The target is a tail protein from an unclassified member of the Caudoviricetes.

Target sequence: MIGALNDIVFIVSSDFVRTLSGLQKTRTARIAKHEIIGNKPKLEFQGEDLIEVSFDMRLDVSLGVNPQRDIDRISTILATGEIVDFITGDVYHGSFLISNTGEVTKYTDRRGNILVAELSVSLTEYVYD

Starting minibinder sequence: MSRRDRRQARAFARAAVALGKNGVEFAEIALRFARRFRDEPEGRELIRELERLLEELRREARQ

Backbone model:
């Protein structure tokens, strides 16, 4: 399966440029709970909350990626609030902000250059006016 | 054609361009989506743009 975050392209379980795993998409209803003396509470549906997406991305220099450059680019998107479009296969998930990243460096060379890294990425839906 | 529809078509087109010669599938997905709007002037223009992109990517893939 091929996906993209804007022009950052990745493939699931392939020897292509970047691989994505652990994809989760969470949808949440906003529900108010109104307490009633002597009875179970009443629920009020207030609408759907923002979609949350998470995944892990493996960055491997042997596959033609520069892991540090990709990490820096994703970190910049997070820091500036740049809106990104997210697709997987033929599915367009919508527009998002990068709300969280976590980096785990797996292997470096002797000079400290990253050879393989995993990057956890969390996206929160951005709704246009 | 809604603003979201435009963003969807452009998202697949952007990914296709980023993939270069490997981007044919994403260009085809974008075109299939755009063809839903063939009765609108904006949709027809987008179809023409995506057809040009797809032909270019197919030519690159044959090299």
């Amino acid at each position: 399966m091929i996906g993209a975050l804007n022009d950052i392209v990745f493939i699931v379980s392939s020897d292509f440029v970047r691989t994505l795993s652990g994809l989760q998409k969470t949808r949440t209803a906003r529900i108010a709970k109104h307490e009633i003396i002597g009875n179970k509470p009443k629920l009020e549906f207030q609408g759907e909350d923002l979609i949350e997406v998470s995944f892990d991305m493996r960055l491997d220099v042997s596959l033609g990626v520069n892991p540090q450059r990709d990490i820096d680019r994703i970190s910049t998107i997070l820091a500036t609030g740049e809106i990104v479009d997210f697709i997987t296969g033929d599915v367009y998930h919508g527009s998002f902000l990068i709300s969280n990243t976590g980096e785990v460096t797996k292997y470096t060379d002797r000079r400290g250059n990253i050879l393989v890294a995993e990057l956890s990425v969390s996206l929160t839906e951005y709704v246009y006016d | 054609m809604s603003r979201r529809d435009r963003r969807q078509a452009r998202a697949f087109a952007r990914a296709a361009v980023a993939l270069g010669k490997n981007g044919v599938e994403f260009a085809e997905i974008a075109l299939r989506f755009a063809r839903r709007f063939r009765d609108e002037p904006e949709g027809r223009e987008l179809i023409r743009e995506l057809e040009r992109l797809l032909e270019e990517l197919r030519r690159e893939a044959r090299q």

All structures and binding effects described here come from computation, and none has been measured.

Relative to the starting design, p.Phe12Gln makes the predicted interaction with the target weaker. Phe12, in the binder's first helix, lies against target Ile87, Asp90, Val91 and Tyr92, whereas glutamine only grazes Ile87 and Asp90. New contacts from binder Leu19 to target Ile2 and from binder Asn22 to target Phe16 do not compensate. A polar amide seems a poor substitute for a ring on this largely hydrophobic patch, and Phe12 stays.

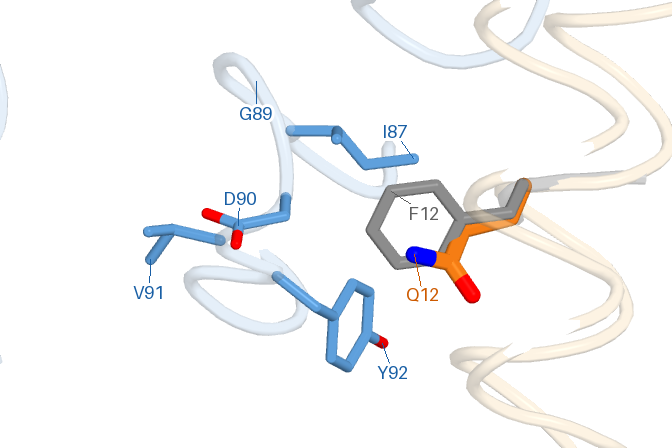
The p.Phe12Gln site with target Ile87, Gly89, Asp90, Val91 and Tyr92, showing the old side chain in gray, the new one in orange and the target in blue. Here and below, any dashes link polar atoms that lie close in one sampled model; some don't hold up in repeat predictions, and the text doesn't count them.

The main point about p.Ala15Val, one turn further along the helix, is that it strengthens the modelled interaction. Like alanine, valine makes only light contact with target Ala4, Asn6, Val9 and Ile87. Around it, however, binder Ala11 gains packing on Ile87 and binder Arg14 forms a salt bridge with Asp85, while binder Phe26 loses Ile87. The added hydrophobic bulk may settle the helix a little differently, although valine's own contacts do not explain the gain. This mutant becomes the best design so far.

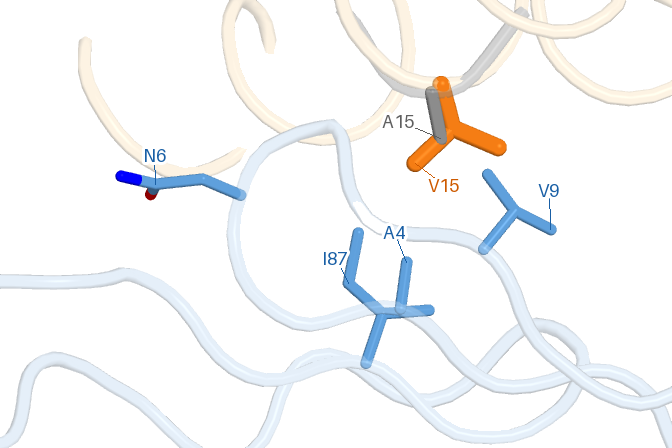
The p.Ala15Val site with target Ala4, Asn6, Val9 and Ile87.

With p.Arg4Asn, near the start of the first helix, the computed interaction is undermined. Arginine packs against target Tyr92, which asparagine scarcely reaches. The shorter side chain probably offers too little surface to the aromatic ring, and the mutation is discarded.

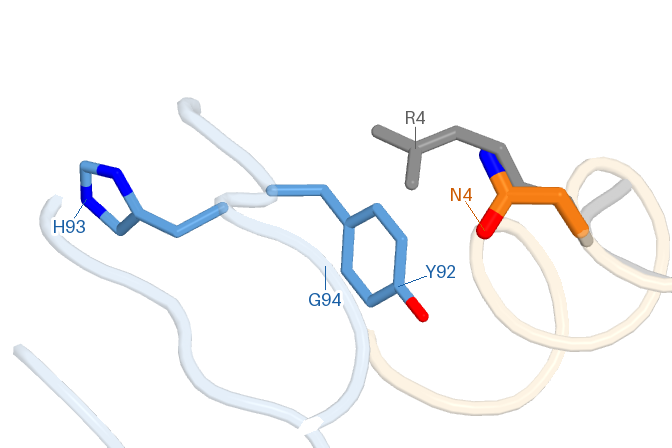
The p.Arg4Asn site with target Tyr92, His93 and Gly94.

Turning to p.Arg4Met, predicted binding gets worse than in the best design so far. Methionine keeps the packing on target Tyr92 and adds Tyr128, but binder Phe12 loses target Val91 and binder Arg14 loses its salt bridge to Asp85. Reach alone is apparently insufficient, and arginine's charged end, which can interact favorably with aromatic rings, may matter too. Arg4 is retained.

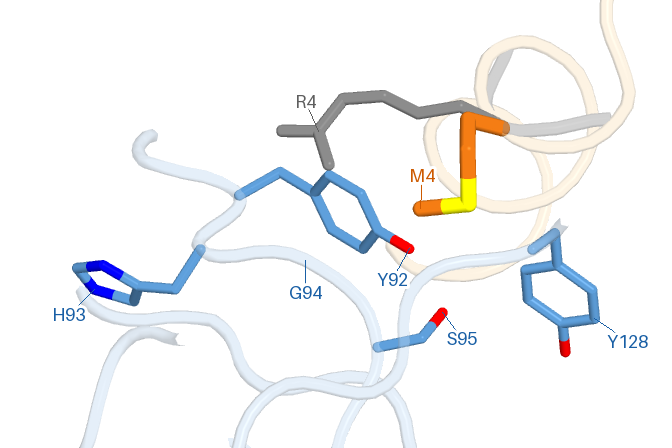
The p.Arg4Met site with target Tyr92, His93, Gly94, Ser95 and Tyr128.

Compared with the best design so far, p.Ala18Asn weakens the predicted interaction. Ala18, further along the first helix, brushes target Asp7 and Val9, and asparagine brushes only Asp7. The amide finds no hydrogen-bonding partner on the target, and asparagine is also less favorable in a helix than alanine. Either could contribute to the loss, and the mutation is not kept.

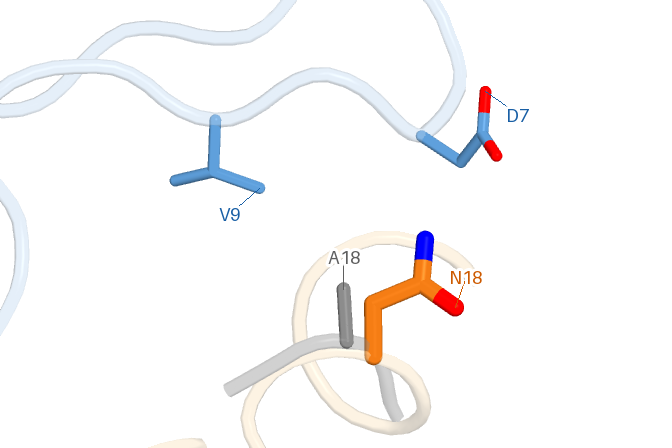
The p.Ala18Asn site with target Asp7 and Val9.

What matters about p.Arg14Lys is that it leaves the modelled interaction about the same. From the first helix, Arg14 hydrogen-bonds to target Asn6, packs against Asn6 and Asp7, and forms a salt bridge with Asp85. Lysine retains only glancing contact with Asn6 and Asp7. Positive charge near these aspartates may be enough, or the position may contribute less than its contacts suggest. With nothing gained, Arg14 remains.

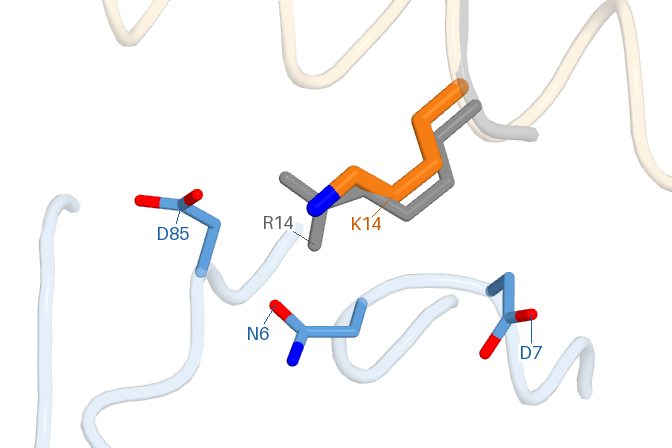
The p.Arg14Lys site with target Asn6, Asp7 and Asp85.

Through p.Ala18Arg, the computed interaction is reinforced. Where alanine only skims target Asp7 and Val9, arginine packs against both. Its long aliphatic stem can cover the valine while its positive charge plausibly complements the aspartate, although no salt bridge is seen. Asparagine offers neither that length nor that charge. This mutant, which also carries Val15, becomes the best design so far.

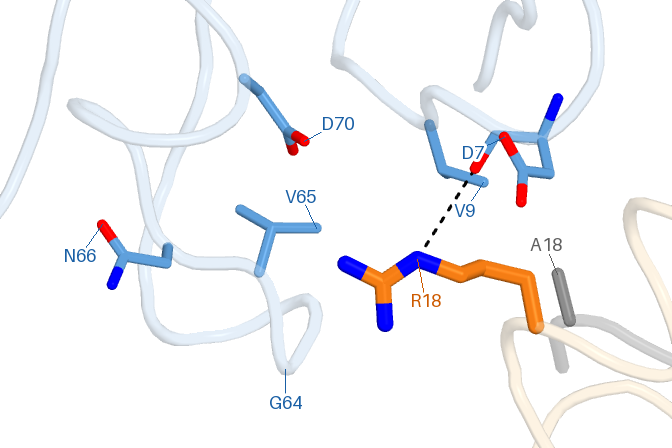
The p.Ala18Arg site with target Asp7, Val9, Gly64, Val65, Asn66 and Asp70.

As for p.Arg3Lys, predicted binding stays roughly where it was. Arg3, at the beginning of the first helix, rests on target Tyr128, while lysine makes no persistent contact with the target. Binder Arg7 also loses a hydrogen bond to target Ser95. Both contacts therefore appear dispensable, at least when the charge is preserved. The design keeps Arg3.

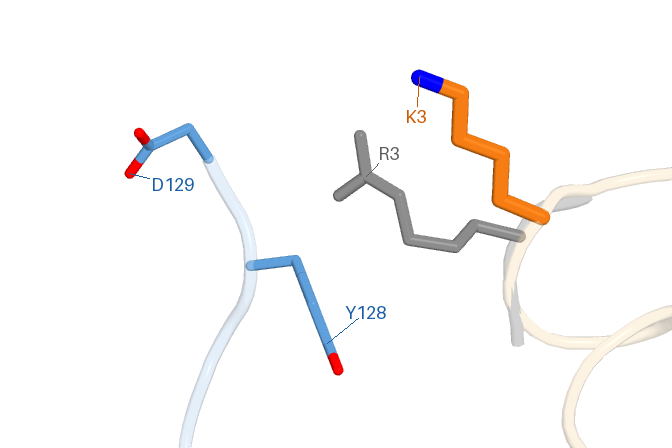
The p.Arg3Lys site with target Tyr128 and Asp129.

Set against the best design so far, p.Arg4Tyr makes the predicted interaction far weaker. Arginine lies on target Tyr92, but the mutant cannot be placed reliably on the target, so its contacts are unknown. A rigid ring may fit poorly where a flexible chain lay. Asparagine, methionine and tyrosine all lack arginine's combination of reach and charge, and Arg4 stays.

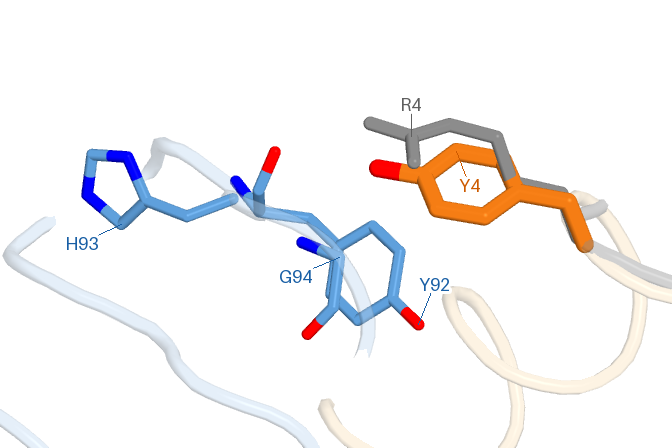
The p.Arg4Tyr mutant overlaid on the earlier design's pose, with target Tyr92, His93 and Gly94.

The essential point about p.Phe12Val is that it greatly weakens the modelled interaction. Phenylalanine spans target Ile87, Asp90, Val91 and Tyr92, and with valine no dependable bound arrangement emerges. Valine is hydrophobic but short and branched, and is probably unable to cover the same surface. Together with the glutamine result, this suggests that size and shape matter alongside hydrophobicity. The mutation is dropped.

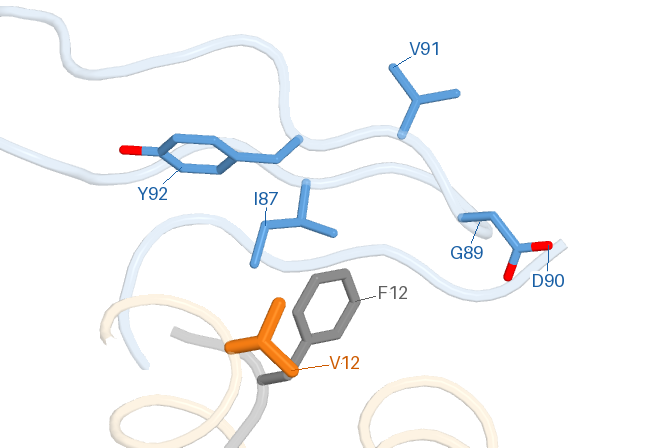
The p.Phe12Val site with target Ile87, Gly89, Asp90, Val91 and Tyr92.

As a result of p.Gln8Arg, in the first helix, the computed interaction suffers. Both side chains pack against target Tyr92, but in the mutant binder Leu19 loses its contact with target Val9. An extra positive charge beside binder Arg4 and Arg7 might disturb how the helix sits, though the local contacts give no clear explanation. Gln8 is kept.

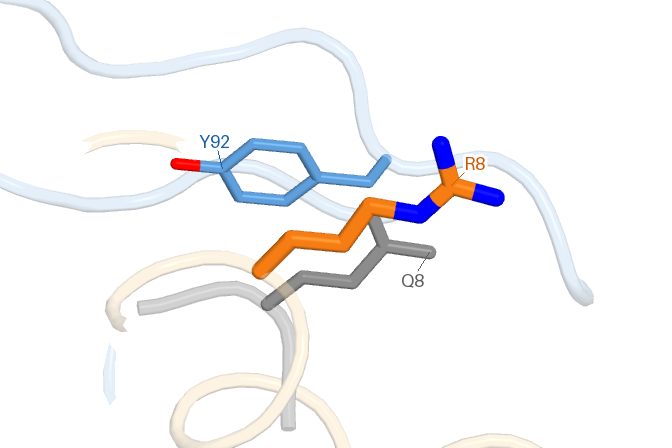
The p.Gln8Arg site with target Tyr92.

In the case of p.Arg18Tyr, predicted binding gets worse. Tyrosine preserves arginine's packing on target Val9 but gives up Asp7, and neighboring binder Leu19 loses Val9. The ring seems to serve only the hydrophobic half of this site, consistent with a preference for a long, positively charged side chain. Binder Arg18 is carried forward.

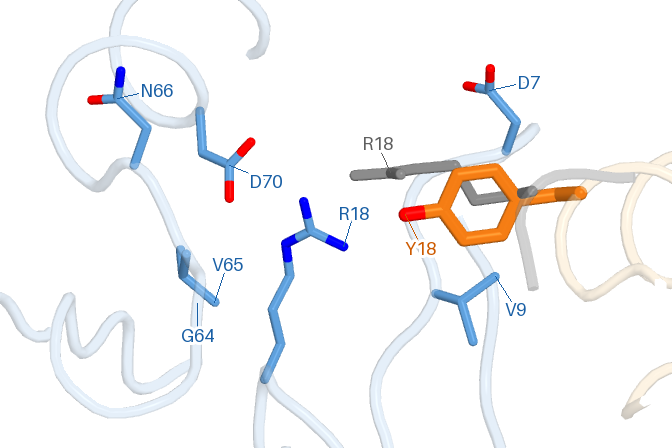
The p.Arg18Tyr site on the binder, with the target's Asp7, Val9, Arg18, Gly64, Val65, Asn66 and Asp70.

Relative to the best design so far, p.Arg7Asp makes the predicted interaction much weaker. From the first helix, Arg7 forms a salt bridge with target Asp85, hydrogen-bonds to Ser95 and Tyr128, and packs against Asp85 and Tyr128. The mutant has no trustworthy placement on the target. Aspartate presumably cannot sustain this network and would bring a negative charge toward Asp85, so Arg7 stays.

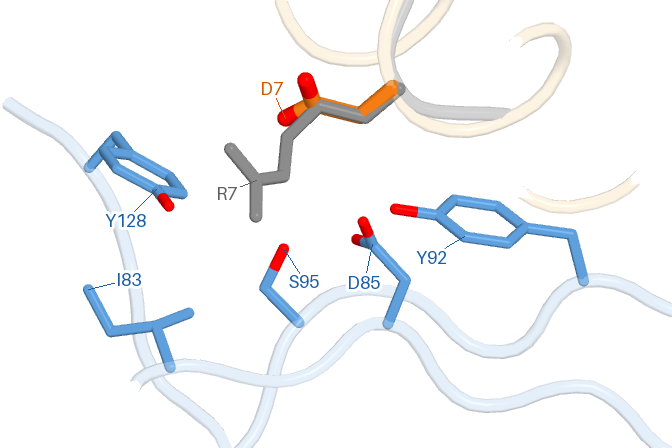
The p.Arg7Asp mutant overlaid on the earlier design's pose, with target Ile83, Asp85, Tyr92, Ser95 and Tyr128.

The thing to note about p.Arg7Phe is that it sharply weakens the modelled interaction, leaving the binder's position uncertain. A phenyl ring could in principle pack on target Tyr128, but it cannot reproduce arginine's salt bridge to Asp85 or its hydrogen bonds. Because phenylalanine is neutral, charge repulsion cannot be the whole account of this position. The mutation is set aside.

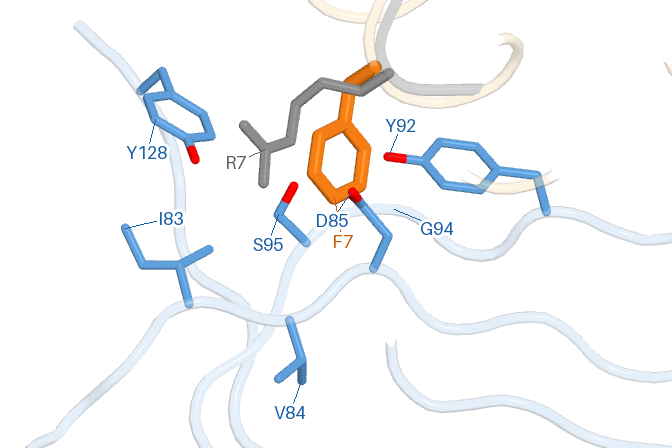
The p.Arg7Phe mutant overlaid on the earlier design's pose, with target Ile83, Val84, Asp85, Tyr92, Gly94, Ser95 and Tyr128.

With p.Phe26Asp, in the second helix, the computed interaction is severely undermined. Phe26 packs against target Ile2, and the mutant yields no reliable complex. A small, charged side chain is a poor partner for isoleucine. The ring may also support packing between the binder's helices, a possibility this mutant cannot separate from the loss of target contact. Phe26 is retained.

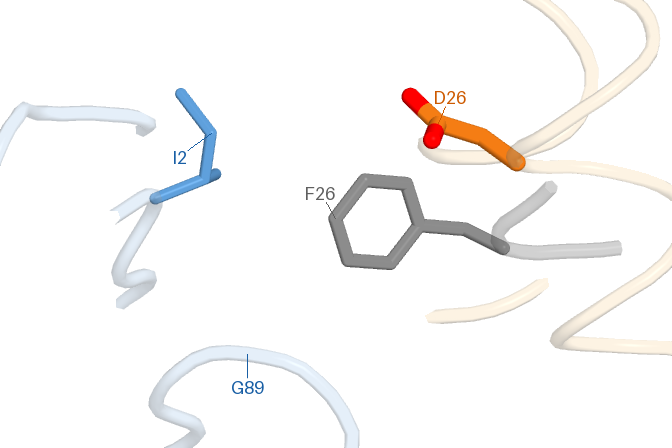
The p.Phe26Asp mutant overlaid on the earlier design's pose, with target Ile2 and Gly89.

When it comes to p.Phe12Trp, predicted binding gets far worse. Tryptophan keeps phenylalanine's contacts with target Ile87, Asp90, Val91 and Tyr92, and adds a hydrogen bond to the backbone of Gly89. Binder Ala11, however, loses its packing on Asp85 and Ile87. The larger ring may prop the helix away from the target, at a cost the new bond cannot repay. Phe12 stays, having outperformed polar, smaller and larger replacements.

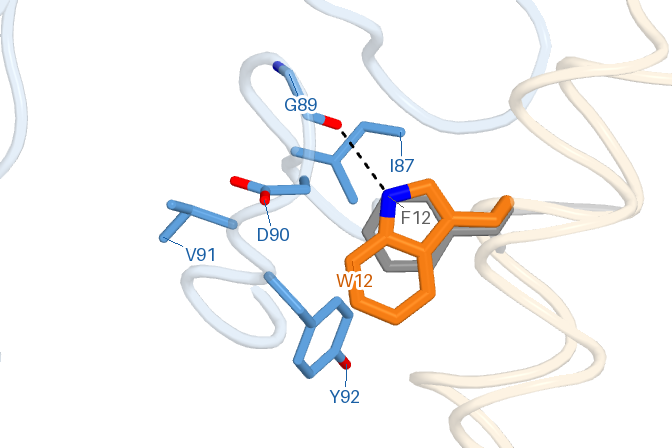
The p.Phe12Trp site with target Ile87, Gly89, Asp90, Val91 and Tyr92.

Compared with the best design so far, p.Arg7Leu weakens the predicted interaction greatly, and no convincing binding mode is found. Leucine suits a helix and resembles arginine's aliphatic stem, but it has no polar end to offer target Asp85, Ser95 or Tyr128. This points to the guanidinium group as the important feature, and the mutation is not adopted.

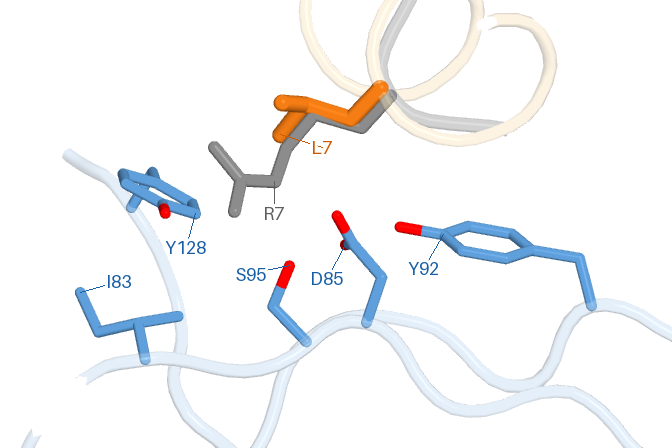
The p.Arg7Leu mutant overlaid on the earlier design's pose, with target Ile83, Asp85, Tyr92, Ser95 and Tyr128.

The notable thing about p.Ile29Leu, in the second helix, is that it weakens the modelled interaction. Both isomers pack against target Asp90, so the contacts do not account for the difference. The position of the branch may affect the fit against the target or within the binder. Ile29 remains.

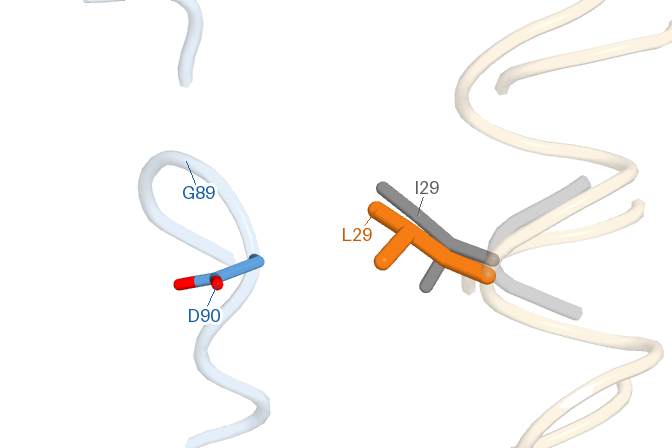
The p.Ile29Leu site with target Gly89 and Asp90.

Owing to p.Arg7Ile, the computed interaction is strongly undermined, and the mutant cannot be positioned with any certainty. Isoleucine can supply neither arginine's salt bridge to target Asp85 nor its hydrogen bonds to Ser95 and Tyr128. Acidic, aromatic and aliphatic replacements all bring large losses, probably because each removes this polar network. Arg7 is kept.

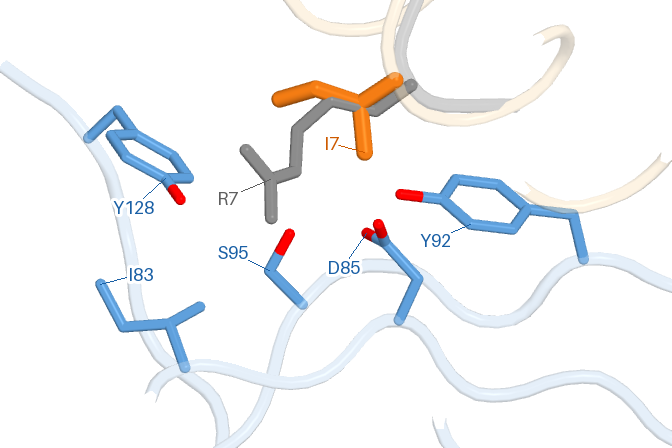
The p.Arg7Ile mutant overlaid on the earlier design's pose, with target Ile83, Asp85, Tyr92, Ser95 and Tyr128.

The best design overall carries p.Ala15Val and p.Ala18Arg. It is predicted to bind far better than the starting design, and its interface is modelled with confidence.

Final sequence: MSRRDRRQARAFARVAVRLGKNGVEFAEIALRFARRFRDEPEGRELIRELERLLEELRREARQ

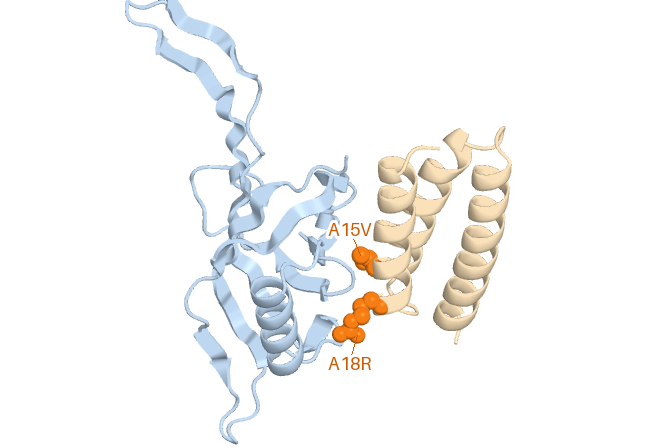
The whole final complex, with the target in pale blue, the binder in pale orange and the side chains that differ from the start as orange spheres.

Against this target, the predictions favor an interface carried mainly by the binder's first helix. Position 7 calls for arginine, reaching target Asp85, Ser95 and Tyr128, and position 12 for phenylalanine, covering Ile87, Asp90, Val91 and Tyr92. Target Tyr92 is best served by arginine at position 4 and glutamine at position 8. Valine is preferred to alanine at position 15, and a long, positive side chain suits position 18, beside target Asp7 and Val9. In the second helix, phenylalanine at position 26 and isoleucine at position 29 are favored for target Ile2 and Asp90, respectively. Positions 3 and 14 tolerate lysine.

The predictions argue most strongly against removing the positive charge at position 7, shrinking or enlarging the ring at position 12, and placing tyrosine at position 4 or aspartate at position 26. They also discourage accepting a new contact at the expense of neighboring packing, as with methionine at position 4 and tryptophan at position 12.